# Mutations in a nanobody designed against L-rhamnose mutarotase

The target is L-rhamnose mutarotase from Actinomycetes.

Target sequence: MTRYCFQLQVRPDRIDEYVEAHAAVWPDMVAALADTGWHNYSLFLRRDGLLIGYVESDDLAAAQRAMAATEVNERWQAAMGGFFEDLDVPPDEGFLLLDEVFHLEDQLPATHPASTRSTPSSTSRTKDPS

Starting nanobody, numbered sequentially along the chain: QVQLQESGGGLVQPGGSLRLSCSASGSISSDYSMGWYRQALGKQRELVANIDSNGDTEYIDSVKGRFTISRDNAKNMVYLQMNSLKPEDTAVYFCNALNPRSLFLIGGPSYWGQGTQVTVSS

Structure prediction before any mutation:
Amino acid sequence: MTRYCFQLQVRPDRIDEYVEAHAAVWPDMVAALADTGWHNYSLFLRRDGLLIGYVESDDLAAAQRAMAATEVNERWQAAMGGFFEDLDVPPDEGFLLLDEVFHLEDQLPATHPASTRSTPSSTSRTKDPS
Amino acid sequence: QVQLQESGGGLVQPGGSLRLSCSASGSISSDYSMGWYRQALGKQRELVANIDSNGDTEYIDSVKGRFTISRDNAKNMVYLQMNSLKPEDTAVYFCNALNPRSLFLIGGPSYWGQGTQVTVSS
Repeated sequence: MTRYCFQLQVRPDRIDEYVEAHAAVWPDMVAALADTGWHNYSLFLRRDGLLIGYVESDDLAAAQRAMAATEVNERWQAAMGGFFEDLDVPPDEGFLLLDEVFHLEDQLPATHPASTRSTPSSTSRTKDPS
Repeated sequence: QVQLQESGGGLVQPGGSLRLSCSASGSISSDYSMGWYRQALGKQRELVANIDSNGDTEYIDSVKGRFTISRDNAKNMVYLQMNSLKPEDTAVYFCNALNPRSLFLIGGPSYWGQGTQVTVSS
């Protein structure tokens, strides 16, 4: 399972609305994410609207396609569209995938009691097909 | 911001062929993954075929060897060649554009066409 971390900017004048929309995500949306291969999916929000996302997946491209096919995602995206209008900027301007620079379990000696072999970092596995 | 338009659907006999076309306009880029999905009456929309920005393809098992997805990035076109059609292929077929980087949002946005009906009946 690969770890992904990314950042986005939420419009400063929409932060409260964004937080309210995510306080109780629709149960069928939550179920669809769980069923399509999204694991340990968290969003963290700084007061100025900087959003940090973290998610784990065995094949994020497949998870994205499976989620895209669901009716609930279509309804969710329609409801959320207004919050991310500035994020409809070309992908190279509105989104930044972050590099993993440290993962504790990768550096634990095999003899340490907490040692478990972790999933490799995902930073080299972006969906760039070249 | 991305607009997709399908064409090429119709009525065909079992064993026949159709070629679906999808024209993309707006702020689309070569980084997008493009796909064909279908929705039969009373069923969920399902993936049929996908082609990524490298040209790598994926098909569901029921269409492998019969359907071929391709893309022409210079024309912003995606095609689905459908051969050896069966009654169970009857559905509305949708073109989809998916930016992999924008899907790190919850669920993430994708863009859909209006759909084109394919009917396979004797």

Every structure here is predicted, and every statement about binding is inferred from those structures, not measured.

## Trial 1: L103F/L105A

In the nanobody's CDR3, L103F/L105A leaves predicted affinity about the same. The starting design cannot be placed reliably on the target. In the variant, F103 lies against target F6, W38, L60, Q64 and F95, and A105 makes a backbone hydrogen bond to target Y41. These contacts bring no clear advantage, so the starting design remains the current lead.

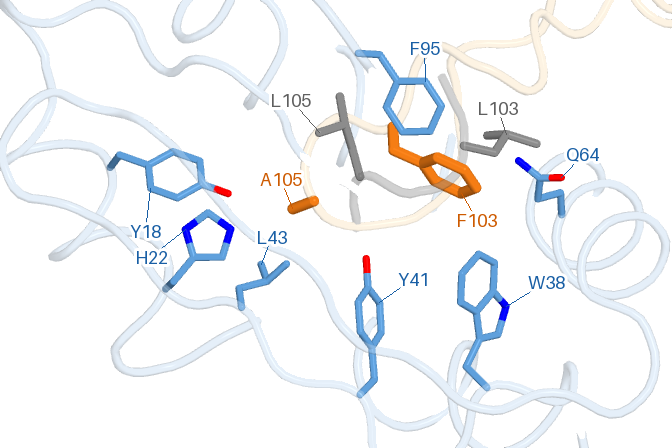
L103F/L105A near target W38, Y41 and F95, with old side chains in gray, new ones in orange and target residues in blue. Dashes in these pictures mark polar contacts in a single prediction; some don't hold up in repeat predictions, and the text doesn't count them.

## Trial 2: N54Y/R101F

N54Y/R101F is predicted to impair binding. Aromatic rings replace an amide in CDR2 and a positive charge in CDR3. Neither design has a dependable placement, so contacts cannot explain the decline.

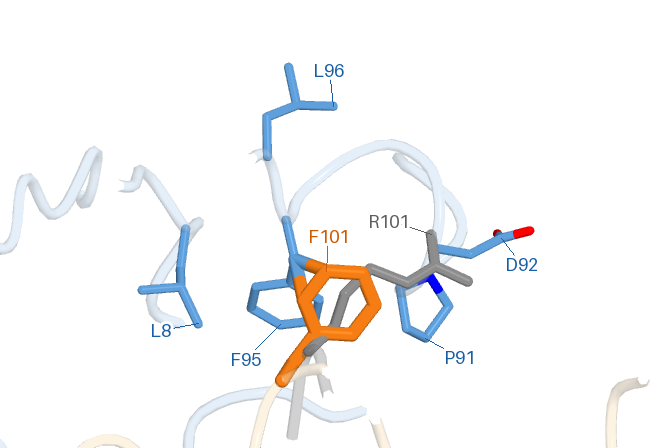
R101F near target L8, F95 and L96, with the old binder laid onto the new pose.

## Trial 3: N50D/G108H

With N50D/G108H, the nanobody is about as likely to bind as before, by the model. A defined interface does appear: D50 in CDR2 forms a salt bridge with target R65, and H108 in CDR3 makes a backbone hydrogen bond to target Q77. Neither mutation is kept.

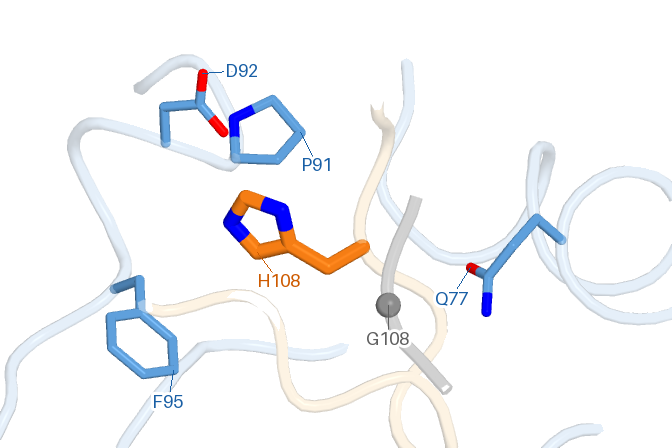
G108H near target Q77, P91, D92 and F95.

## Trial 4: P100H

P100H has little effect on predicted affinity. Replacing proline should loosen the CDR3 backbone, but the nanobody's position stays uncertain and the current lead is unchanged.

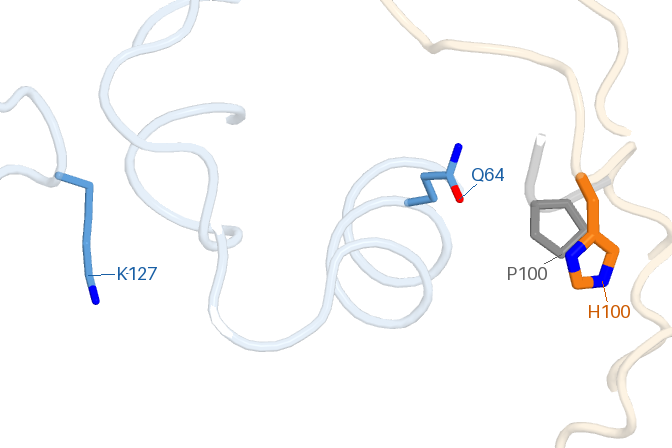
P100H with target Q64 and K127.

## Trial 5: P100E/L103F

P100E/L103F is predicted to improve binding and becomes the current lead. The previously unplaced CDR3 now sets F103 in a hydrophobic pocket of target F6, W38, V55, L60 and F95, a natural setting for an aromatic ring. Backbone hydrogen bonds link F103 to target Y41 and E100 to target Q64. L103F brings no net gain alongside L105A in trial 1, so the credit here belongs to the pair.

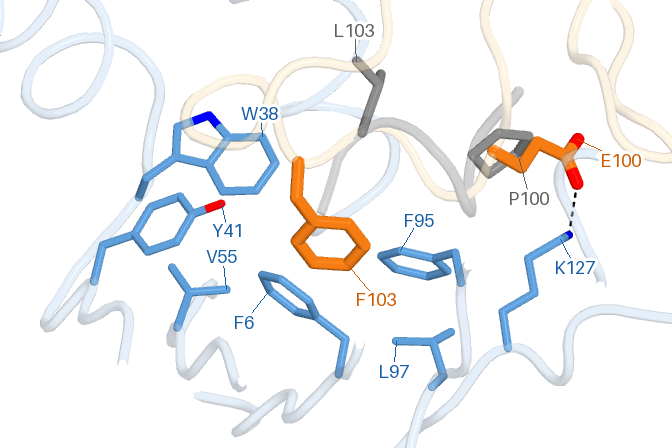
P100E/L103F with target F6, W38, Y41, V55 and F95.

## Trial 6: Y32H/S53R

Predicted affinity falls with Y32H/S53R. Neither Y32 in CDR1 nor S53 in CDR2 consistently touches the target, yet the variant loses its defined placement. No direct contact accounts for this.

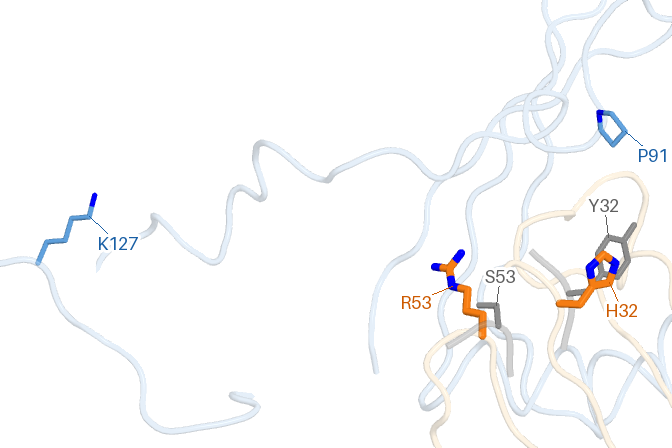
Y32H/S53R with target P91 and K127.

## Trial 7: D31E/L98E

D31E/L98E makes the nanobody less likely to bind, by the model. D31 in CDR1 has no stable partner, whereas L98 in CDR3 rests against target Q64, R65 and A68. The variant has no reliable pose. Putting a charge where leucine covers a helix surface may be the cause, although the mutations are not tested separately.

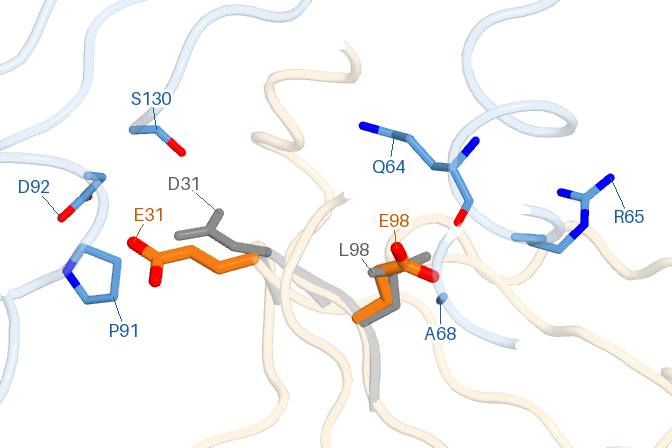
D31E/L98E with target Q64, R65 and A68, the variant laid onto the earlier design's pose.

## Trial 8: N54D/G107W/S110N

Predicted affinity rises with N54D/G107W/S110N, and all three mutations are carried forward. In CDR3, G107 only grazes target W76, Q77, M80 and F84, while the much larger W107 leans on target P91. S110 brushes target A68 and N73, while N110 sits against A68 and hydrogen-bonds to its backbone. Binder position 54 makes no lasting contact in either form, so the longer reach of the CDR3 side chains is the likelier explanation.

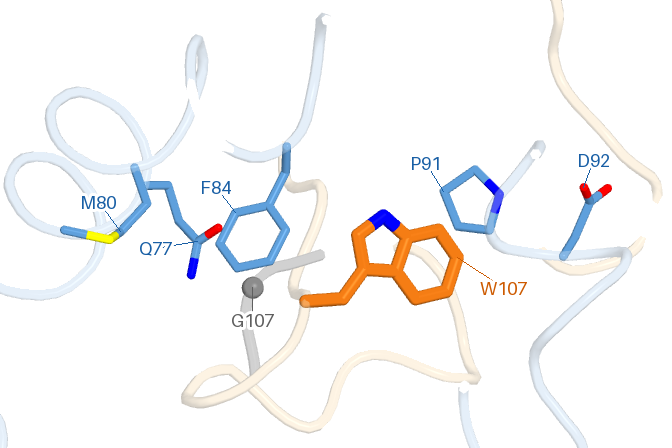
G107W among target Q77, M80, F84, P91 and D92.

## Trial 9: P109G

P109G is predicted to improve binding and joins the current lead. Neither residue at this CDR3 position engages the target steadily, but its neighbors adjust. Binder F103 gains target Y4 and binder W107 gains target D92. Meanwhile, binder F104 loses backbone hydrogen bonds to target W76 and Q77, and binder I106 leaves target L8. Glycine's flexibility may let the loop seat its aromatic rings more comfortably.

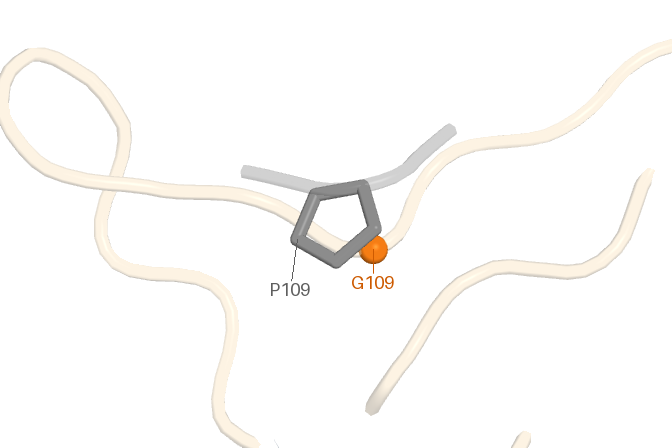
P109G, with no target residue close enough to be drawn.

## Trial 10: F103L/F104I

With F103L/F104I, predicted affinity falls sharply. L103 keeps much of the pocket and the backbone hydrogen bond to target Y41, but no longer reaches target Y4, F95 or L97. F104 spans target W38, Q64, M67, A68, N73 and Q77, whereas I104 nestles only against M67, and its backbone hydrogen bond moves from target Y41 to Q77. Hydrophobicity alone seems insufficient, since the smaller aliphatic side chains cover less of this surface than the rings.

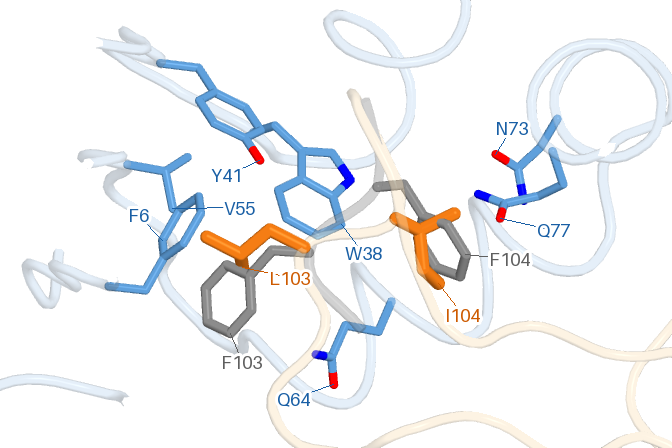
F103L/F104I with target F6, W38, Y41, Q64 and Q77.

## Trial 11: F103G/I106V

F103G/I106V is predicted to impair binding severely. Lacking a side chain, G103 loses all of the phenylalanine's pocket contacts. I106 meets target F6, L43, L51 and F95, while the shorter V106 meets L8 and L43. Binder F104 moves toward target F6 and F95 at the expense of Q64, M67 and A68, suggesting that one ring cannot cover both patches.

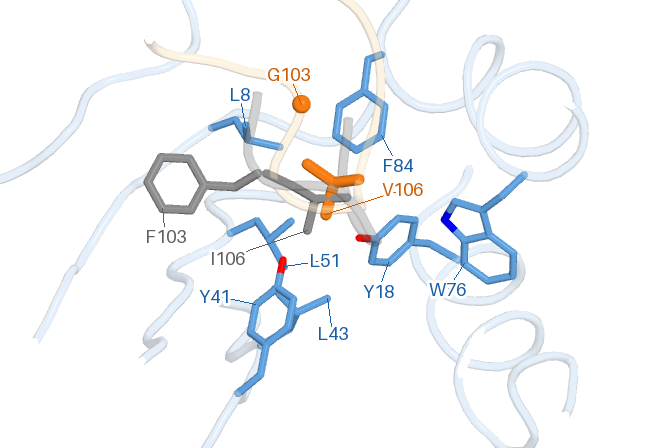
F103G/I106V with target L8, Y41, L43 and L51.

## Trial 12: L105A

By the model, L105A makes the nanobody more likely to bind, and it is retained. L105 lies among target H22, V25, L33, Y41, L43 and W76, with a backbone hydrogen bond to W76. A105 instead touches target F6 and F95, and the pose shifts.

Binder F103 moves out of the pocket onto target Q64, M67, A68 and N73, and binder F104 takes its place. Binder W107 now lies against target M29, L33, W38, Y41, M67 and W76, partly the leucine's former site. Binder S102 trades its backbone hydrogen bond to target Q64 for contact with F95, and binder L98 loses target R65. The small alanine plausibly makes room for tryptophan. That would fit the neutral result of trial 1, where L105A appears with glycine at position 107.

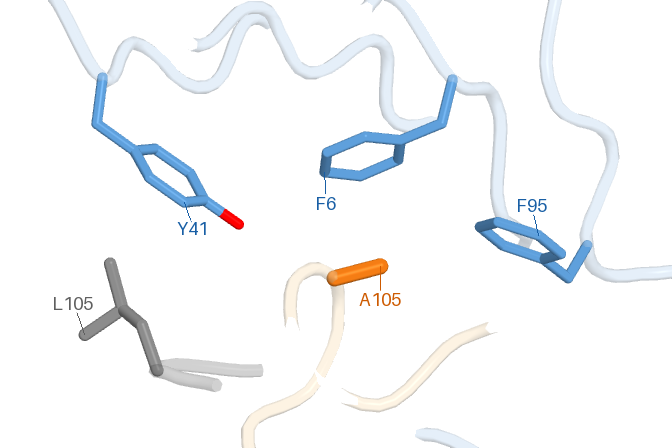
L105A near target F6, Y41 and F95, with the old binder laid onto the new pose.

## Trial 13: F103Y/W107R

Predicted affinity drops steeply with F103Y/W107R. R107 abandons the tryptophan's hydrophobic site, lying by target G81 with a backbone hydrogen bond to Q77. In the shifted pose, Y103 moves from the surface around target M67 to F6, W38 and F95, while binder F104 loses target W38. A charged arginine probably suits the nonpolar site poorly, though the tyrosine hydroxyl may also contribute.

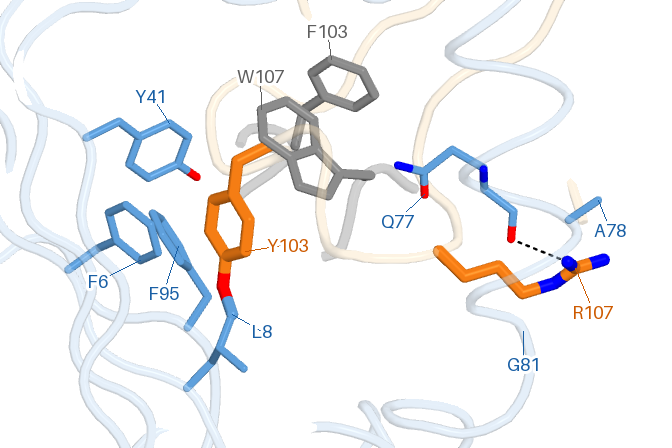
F103Y/W107R near target F6, Q77, G81 and F95, with the old binder laid onto the new pose.

## Trial 14: I106L

I106L leaves the nanobody far less likely to bind, by the model. I106 contacts target L8 and F84, whereas L106 turns to target L33 as the pose changes. Binder W107 picks up target Y18 and F84, binder F104 loses target Y4 and V55, and binder S102 loses target F95. Because the two side chains are isomers, the result points to shape: isoleucine's branch near the backbone may help keep the loop aligned.

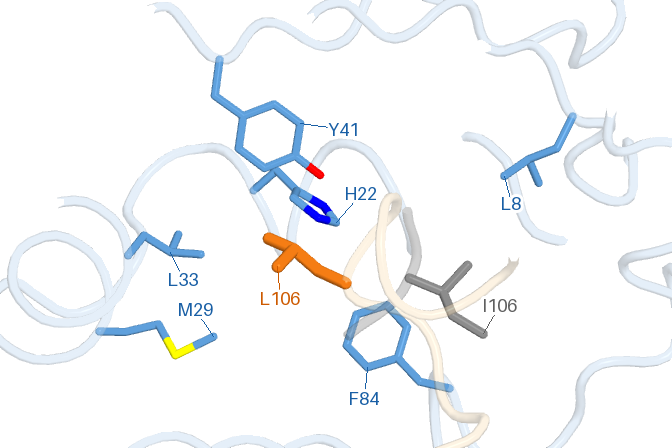
I106L with target L8, M29, L33 and F84.

## Trial 15: S102V/F103T/A105Y

S102V/F103T/A105Y is predicted to impair binding greatly. In the current lead, S102 touches target F95, F103 covers the surface around target M67, and A105 fits against target F6 and F95. The variant cannot be placed with confidence. Losing the ring at 103 and crowding at 105 are both plausible causes, but no mutation is isolated.

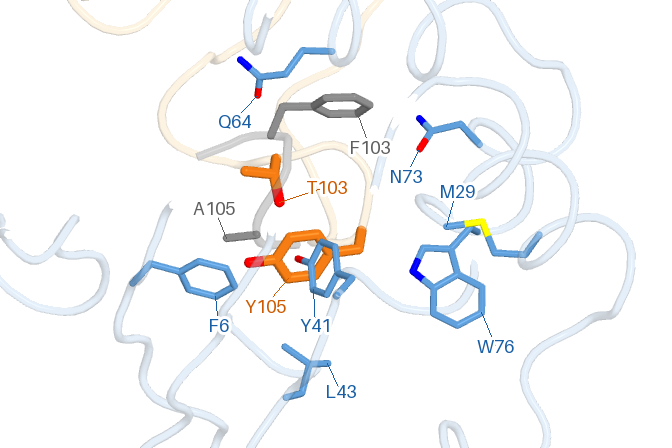
F103T and A105Y near target F6, Y41, Q64 and N73, with the variant laid onto the earlier design's pose.

## Trial 16: L98M/F103W

L98M/F103W brings a large fall in predicted affinity. Binder L98 and F103 share target Q64 and A68 as partners, and their replacement leaves no dependable pose. Both new residues are hydrophobic, so the bulkier ring or the more flexible methionine may simply fit this surface less well.

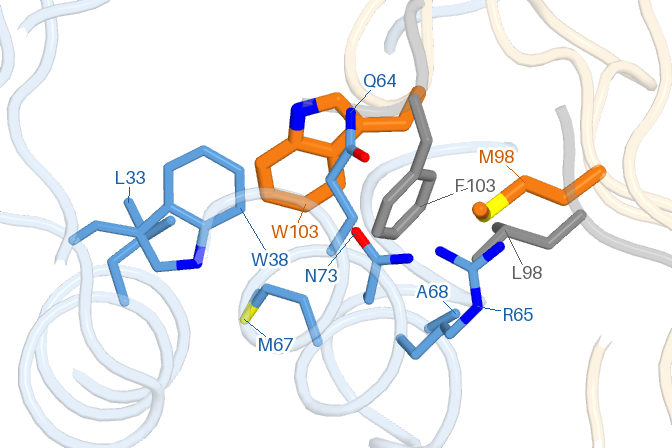
L98M/F103W with target Q64, R65, M67, A68 and N73.

## Trial 17: Y111L

With Y111L, binding is much less likely, by the model. Y111, at the end of CDR3, only skims target Q77, yet the leucine variant has no well-defined placement. So slight a contact does not explain the loss, and the tyrosine may instead support the loop's own conformation.

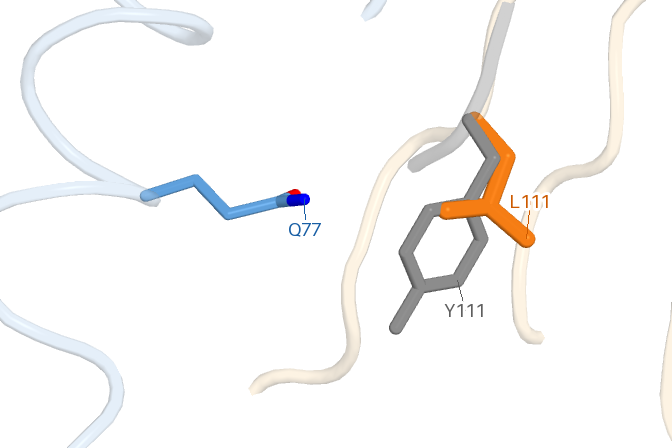
Y111L near target Q77, with the variant laid onto the earlier design's pose.

## Trial 18: R101Y/W107N

R101Y/W107N is predicted to impair binding strongly. Y101 lies against target F95 and L97 but lacks the arginine's hydrogen bond to the F95 backbone. N107 leaves the tryptophan's site and makes only glancing contact with target Q77, M80, G81 and F84. As the pose shifts, binder F103 gives up target M67 and A68 and gains F6. As in trial 13, a polar residue seems a poor substitute for W107, although both trials include a second mutation.

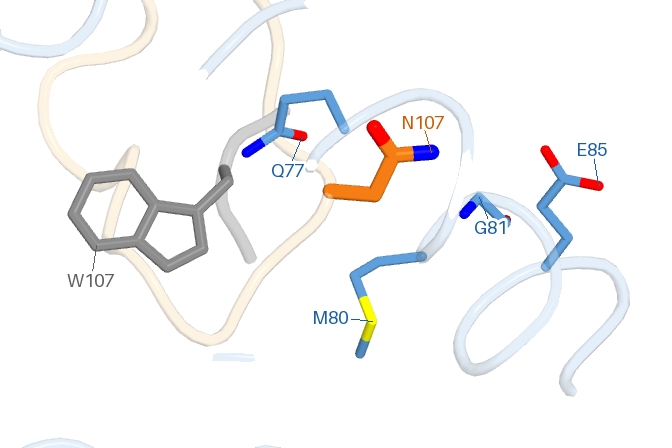
W107N near target Q77, M80, G81 and E85, with the old binder laid onto the new pose.

## The combined design: N54D/P100E/L103F/L105A/G107W/P109G/S110N

The best design overall comes from trial 12 and includes the mutations of trials 5, 8 and 9. Its predicted binding is far better than that of the starting nanobody, although the modelled interface is only moderately confident.

Final sequence: QVQLQESGGGLVQPGGSLRLSCSASGSISSDYSMGWYRQALGKQRELVANIDSDGDTEYIDSVKGRFTISRDNAKNMVYLQMNSLKPEDTAVYFCNALNERSFFAIWGGNYWGQGTQVTVSS

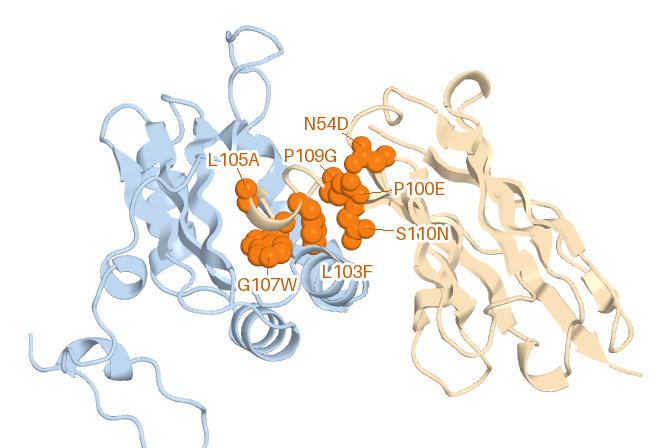
The whole final complex, with the target in pale blue, the binder in pale orange and side chains that differ from the start as orange spheres.

## What this target wants from a binder

The predictions favor a CDR3 that presents aromatic side chains to neighboring, largely hydrophobic patches. Binder F104 fills the pocket of target Y4, F6, W38, V55, L60 and F95, with backbone hydrogen bonds to Y41 and Q64. Binder F103 covers target Q64, M67, A68 and N73, and binder W107 occupies the site around target M29, L33 and W76. This arrangement does best with a small alanine at binder position 105, isoleucine at 106 against target L8 and F84, glycine at 109 and tyrosine at 111.

Around this core, binder L98 rests on target Q64 and A68, and polar contacts complete the modelled interface. Binder R101 and N110 hydrogen-bond to the backbone of target F95 and A68, respectively, and binder E58 forms a salt bridge with target R65.

The predictions disfavor leucine at binder position 106 or 111. They also disfavor variants that remove the rings at 103 and 104, enlarge the ring at 103, add bulk at 105, put a charge at 98 or make 107 polar, though that evidence comes from combined mutations. Shape appears to matter as much as hydrophobicity on this target, since even a conservative mutation can rearrange the loop and sharply lower predicted affinity.